Changing an antibody against a Cro/Cl family regulator

The target is a Cro/Cl family transcriptional regulator from Enterobacterales.

Target sequence: METLKRYMASLSPKQKRAFAESCGTTINYLRKVMSTGSVIGPEICVQIEIQSGGAVSRQSLNPENWQRIWPELKGTESTTENNEV

Starting antibody Fv, numbered sequentially along each chain: VH: EVQLQESGPSLVKPSQTLSLTCSVTGDTEKVLNYSWIRKFPGNKLEYMGYINVLGETKYHPSLKSRISITRDTSKNQYYLQLNSVTTEDTATYYCASIPMNVWGAGTTVTVSS VL: DIVLTQSPATLSVTPGDSVSLSCRASQSIDKGLHWYQQKSHESPRLLIKYASIRESGIPSRFSGSGSGTDFTLSINSVETEDFGMYFCQQAMNRTLTFGGGTKLEIK

All structures and binding effects here come from computed models of the complex, not from measurements.

Step 1. Problem: What follows from changing heavy-chain aspartate 27 to tryptophan, in CDR-H1? Solution: Predicted binding is far weaker, and the starting design remains the current lead. Asp27 forms a salt bridge with target Lys14, which a bulky, neutral ring cannot reproduce. That may explain the loss, though the variant cannot be placed reliably on the target.

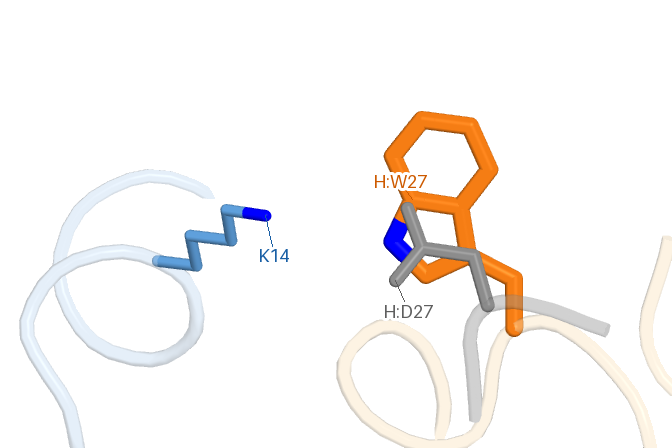
Heavy-chain aspartate 27 to tryptophan beside target Lys14, with the old side chain gray, the new one orange and target residues blue. Throughout, dashed lines are the polar contacts of just the one model drawn; the text follows the consensus of the predictions, so the two can differ.

Step 2. Problem: How does heavy-chain proline 99 to tyrosine fare with light-chain tyrosine 50 to phenylalanine? Solution: The pair comes out far behind in the prediction and is dropped. Pro99, in CDR-H3, rests against target Ser22. Tyr50, in CDR-L2, hydrogen-bonds to the target's Ser22 backbone and Gln47, using a hydroxyl that phenylalanine lacks. No dependable complex emerges, and neither change can be blamed alone.

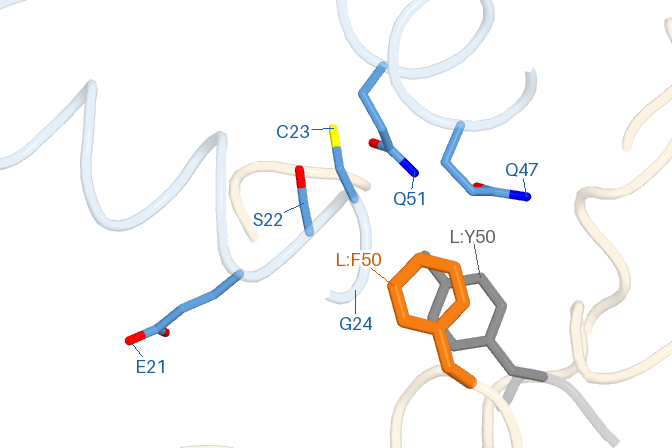
Light-chain tyrosine 50 to phenylalanine, near target Ser22, Gly24 and Gln47.

Step 3. Problem: What about changing heavy-chain glutamate 29 to aspartate, leucine 32 to isoleucine and leucine 54 to phenylalanine? Solution: Predicted affinity decreases, so the current lead stands. In CDR-H1, the shorter Asp29 gives up a hydrogen bond to target Ser12 and packing on Lys14 and Gln15, gaining a backbone hydrogen bond to Gln15. Ile32 trades target Gln15 and Phe19 for Leu11. In CDR-H2, Phe54 lies against target Arg6, Tyr7, Ser10 and Ala55, where leucine made little contact, but the gains apparently fail to offset the losses.

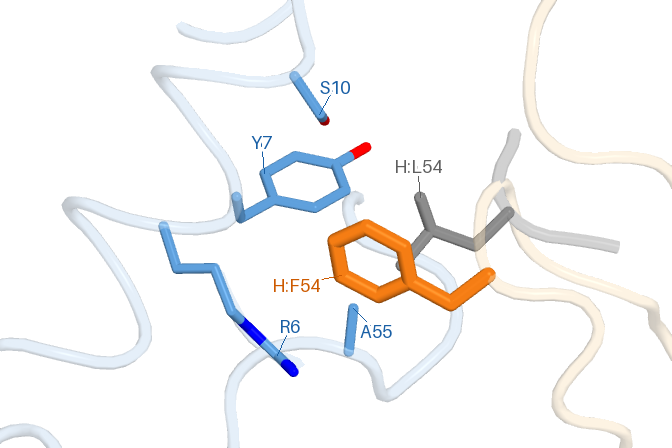
Heavy-chain leucine 54 to phenylalanine, with target Arg6, Tyr7, Ser10 and Ala55.

Step 4. Problem: Does light-chain leucine 96 to isoleucine, in CDR-L3, matter? Solution: It is expected to hurt greatly and is discarded. Leu96 only grazes target Ile50, yet its isomer leaves the binding arrangement uncertain. The contacts do not explain so large an effect.

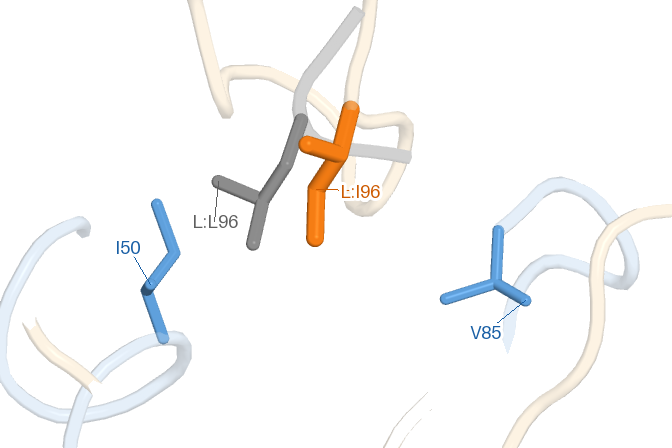
Light-chain leucine 96 to isoleucine, overlaid on the earlier complex near target Ile50 and Val85.

Step 5. Problem: What happens when heavy-chain leucine 54 to glycine and lysine 58 to leucine join light-chain tyrosine 50 to isoleucine? Solution: Predicted affinity decreases sharply, and none is kept. Both heavy-chain residues touch the target only lightly, whereas isoleucine removes the ring and hydroxyl that engage target Ser22 and Gln47. That loss is a plausible cause, but there is no trustworthy complex to inspect.

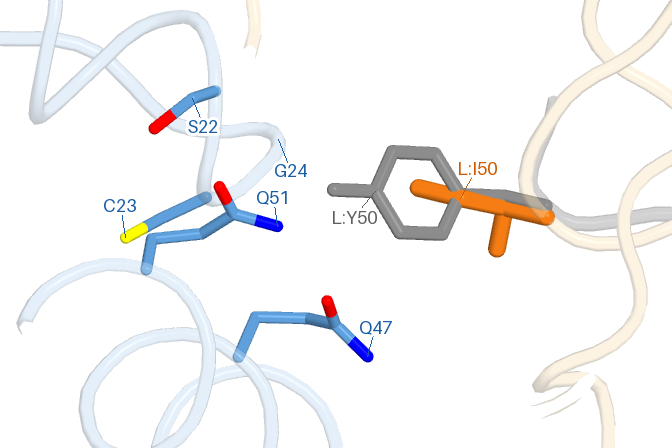
Light-chain tyrosine 50 to isoleucine, overlaid on the earlier complex near target Ser22 and Gln47.

Step 6. Problem: How do heavy-chain valine 53 to leucine and light-chain asparagine 93 to threonine perform together? Solution: Predicted binding is about the same, and the current lead stays. In CDR-H2, Val53 packs against target Tyr7, while the longer leucine merely brushes Tyr7, Ser10 and Leu11. In CDR-L3, threonine skims target Ile50 and Arg58 as asparagine does.

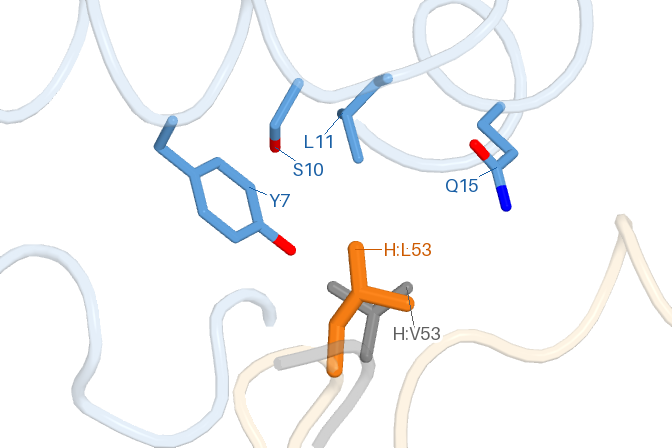
Heavy-chain valine 53 to leucine, with target Tyr7, Ser10 and Leu11.

Step 7. Problem: What is the effect of light-chain tyrosine 50 to histidine? Solution: Predicted binding is weaker, so tyrosine stays. Histidine still lies against target Gln47 but loses the hydrogen bonds to it and to the Ser22 backbone. The smaller ring probably lacks the reach.

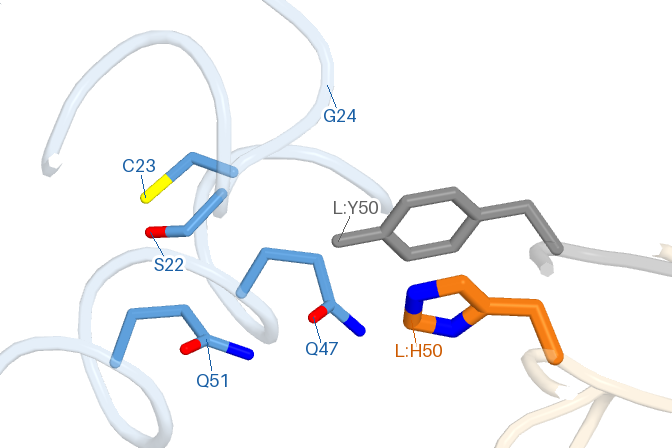
Light-chain tyrosine 50 to histidine, with target Ser22, Gln47 and Gln51.

Step 8. Problem: What comes of changing heavy-chain aspartate 27 to asparagine, leucine 54 to isoleucine and lysine 58 to glutamine? Solution: The trio is expected to hurt badly and is set aside. Asparagine keeps aspartate's size but lacks the charge that pairs with target Lys14, and the other two changes replace marginal contacts. With the complex unresolved, the lost charge is only a suspect.

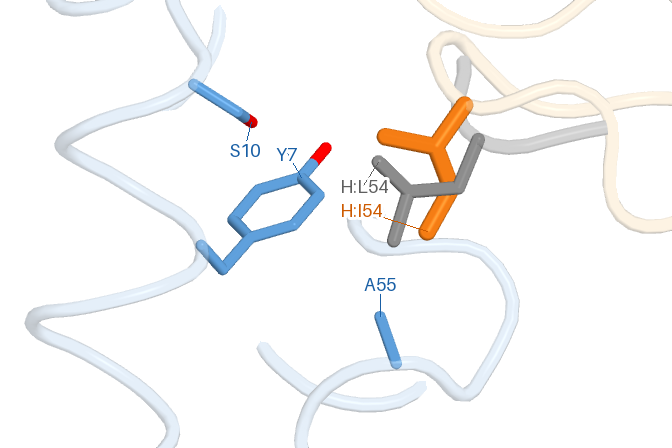
Heavy-chain leucine 54 to isoleucine, near target Tyr7, Ser10 and Ala55.

Step 9. Problem: How does light-chain tyrosine 50 to asparagine compare with the current lead? Solution: It comes out far behind in the prediction and is not kept. Asparagine scarcely reaches target Ser22 or Gln47, losing both hydrogen bonds and the packing. Since histidine retains that packing and costs less, a ring seems to matter here.

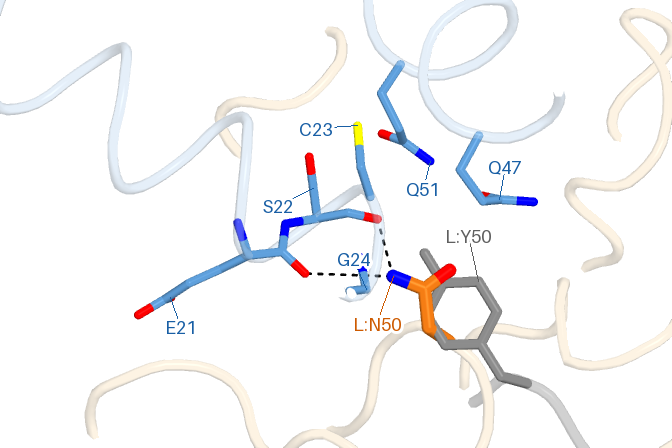
Light-chain tyrosine 50 to asparagine, with target Ser22, Gly24 and Gln47.

Step 10. Problem: What results from changing light-chain glycine 32 to leucine and methionine 92 to tyrosine? Solution: Predicted affinity increases, and this becomes the current lead. In CDR-L1, Gly32 has no lasting contact, whereas leucine packs against target Glu43, Val46 and Gln47. In CDR-L3, Tyr92 loses methionine's packing on target Val46, keeps the backbone hydrogen bond to Arg58 and adds a hydrogen bond to Glu72. Filling space and pairing with an acid could both contribute.

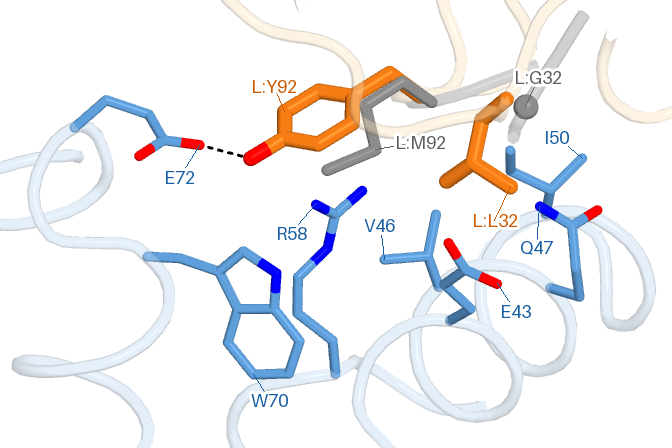
Light-chain glycine 32 to leucine and methionine 92 to tyrosine, with target Glu43, Val46, Gln47, Arg58 and Glu72.

Step 11. Problem: What about heavy-chain aspartate 27 to asparagine with light-chain tyrosine 50 to leucine and arginine 94 to glutamine? Solution: Predicted binding is weaker, and all three are dropped. Asn27 loses the salt bridge to target Lys14. Leu50 still meets target Gln47 but cannot hydrogen-bond to the Ser22 backbone. In CDR-L3, Arg94 lies along target Glu49, Ile50 and Gly54, which the shorter glutamine hardly reaches. Any of these losses could be responsible.

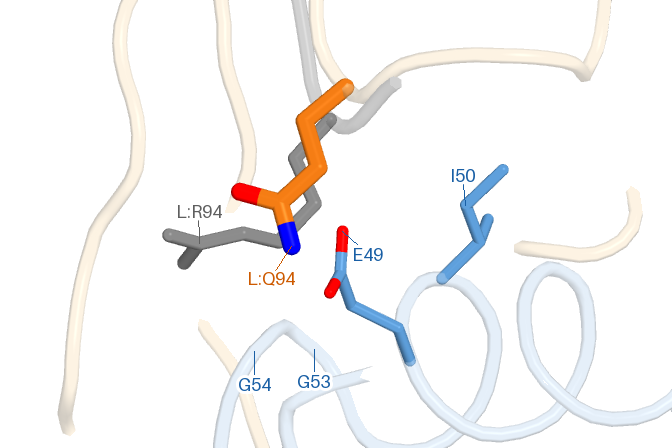
Light-chain arginine 94 to glutamine, with target Glu49, Ile50 and Gly54.

Step 12. Problem: How does light-chain tyrosine 92 to lysine fare? Solution: The change is expected to hurt, so Tyr92 remains. Lysine keeps the backbone hydrogen bond to target Arg58 and replaces the hydrogen bond to Glu72 with a salt bridge. The contacts do not explain the decline, though burying a flexible, charged group can be costly.

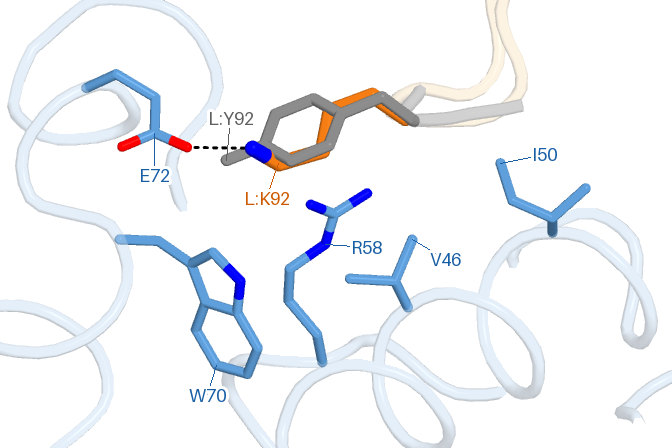
Light-chain tyrosine 92 to lysine, with target Arg58, Trp70 and Glu72.

Step 13. Problem: And light-chain tyrosine 92 to arginine? Solution: Predicted affinity decreases, leaving the current lead in place. Arginine also keeps the bond to target Arg58 and forms a salt bridge with Glu72. Nearby, light-chain Ala91 loses its backbone hydrogen bond to target Gln47, and light-chain Arg94 its packing on target Ile50. The site appears to suit a neutral ring better than a positive charge.

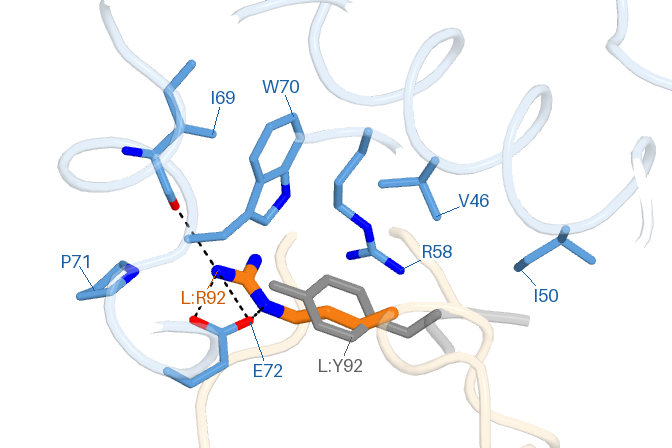
Light-chain tyrosine 92 to arginine, with target Arg58, Trp70 and Glu72.

Step 14. Problem: What happens with heavy-chain leucine 32 to tyrosine and leucine 54 to alanine, plus light-chain leucine 32 to tryptophan? Solution: Predicted binding is much weaker, and the set is discarded. Heavy-chain Leu32 fits against target Gln15 and Phe19, and light-chain Leu32 against target Glu43, Val46 and Gln47. Large rings may crowd these sites, while alanine trims a slight contact. No reliable complex is available to confirm this.

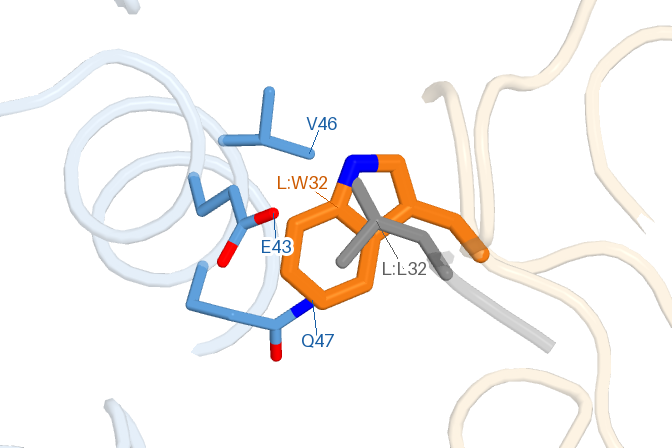
Light-chain leucine 32 to tryptophan, near target Glu43, Val46 and Gln47.

Step 15. Problem: What does heavy-chain lysine 58 to valine do in CDR-H2? Solution: It comes out ahead in the prediction and joins the current lead. Lysine only brushes target Glu81, whereas valine packs on Gly53. Heavy-chain Asn33 gains a hydrogen bond and packing with target Gln51, though heavy-chain Asn52 loses its bond to the target's Gly53 backbone. A compact, nonpolar group probably sits well against glycine's exposed backbone.

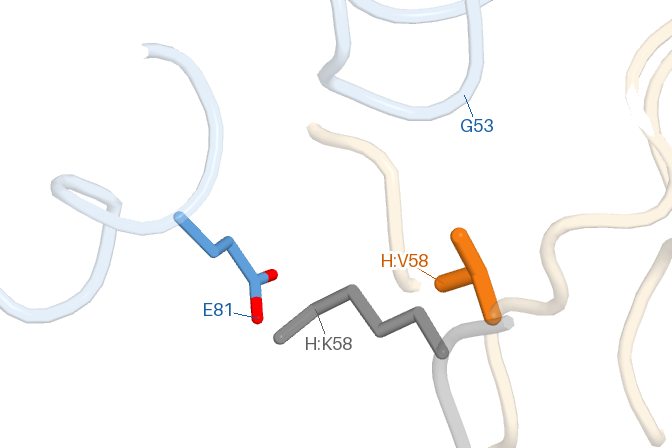
Heavy-chain lysine 58 to valine, with target Gly53 and Glu81.

Step 16. Problem: How does heavy-chain asparagine 101 to aspartate fare with light-chain aspartate 30 to serine and alanine 91 to valine? Solution: Predicted binding is stronger, and all three carry forward. In CDR-L1, Asp30 puts a negative charge beside target Glu43, while serine hydrogen-bonds to it. In CDR-L3, Val91 retains alanine's backbone hydrogen bond to target Gln47. Heavy-chain position 101, in CDR-H3, makes no lasting contact either way. Relieving the repulsion is a likely reason, though no change is tested alone.

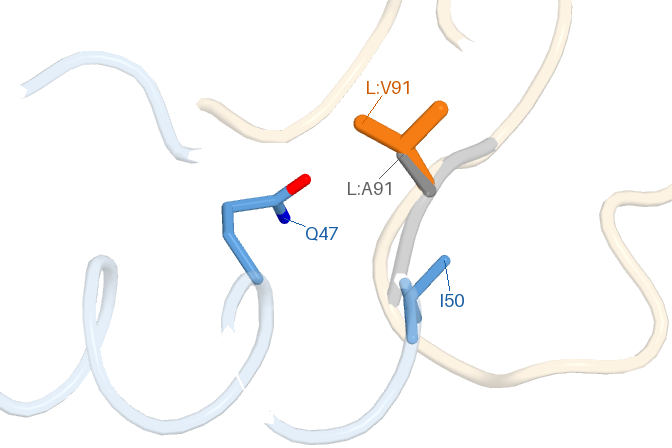
Light-chain alanine 91 to valine, with target Gln47 and Ile50.

The design from step 16 is the best overall, far ahead of the start in the prediction and with a confidently modelled interface. It carries heavy-chain Val58 and Asp101 and light-chain Ser30, Leu32, Val91 and Tyr92.

Final sequences: VH: EVQLQESGPSLVKPSQTLSLTCSVTGDTEKVLNYSWIRKFPGNKLEYMGYINVLGETVYHPSLKSRISITRDTSKNQYYLQLNSVTTEDTATYYCASIPMDVWGAGTTVTVSS VL: DIVLTQSPATLSVTPGDSVSLSCRASQSISKLLHWYQQKSHESPRLLIKYASIRESGIPSRFSGSGSGTDFTLSINSVETEDFGMYFCQQVYNRTLTFGGGTKLEIK

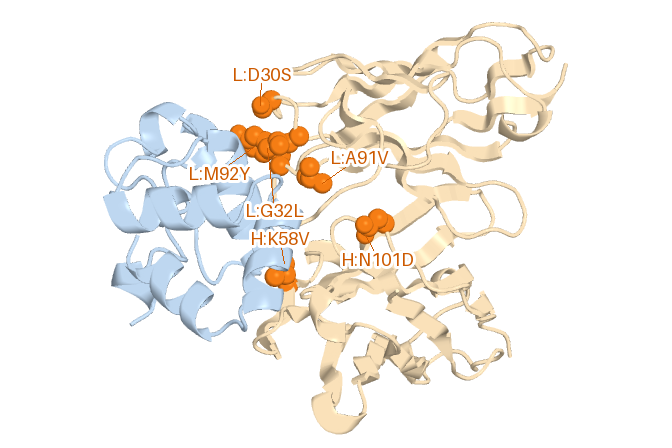
The final complex, with the target pale blue, the binder pale orange and side chains that differ from the start as orange spheres.

On the heavy chain, the predictions favor an acid at 27 facing target Lys14, glutamate at 29 reaching target Ser12, leucine at 32 against target Gln15 and Phe19, and compact valine at 58 on target Gly53. Only the last is tested singly with a resulting gain.

On the light chain, they favor a small hydrogen-bond donor at 30 and leucine at 32 beside target Glu43, tyrosine at 92 toward target Glu72, and Arg94 and Leu96 against target Ile50. Every design that replaces light-chain Tyr50 falls behind. In the final model it packs on target Gly24 and Gln47 without its earlier hydrogen bonds, so its shape may matter as much as its hydroxyl.

The predictions argue against smaller side chains at light-chain 50, positive charges at light-chain 92 and isoleucine at light-chain 96. More tentatively, they disfavor an acid beside target Glu43, a neutral residue at heavy-chain 27 and large rings at position 32 of both chains.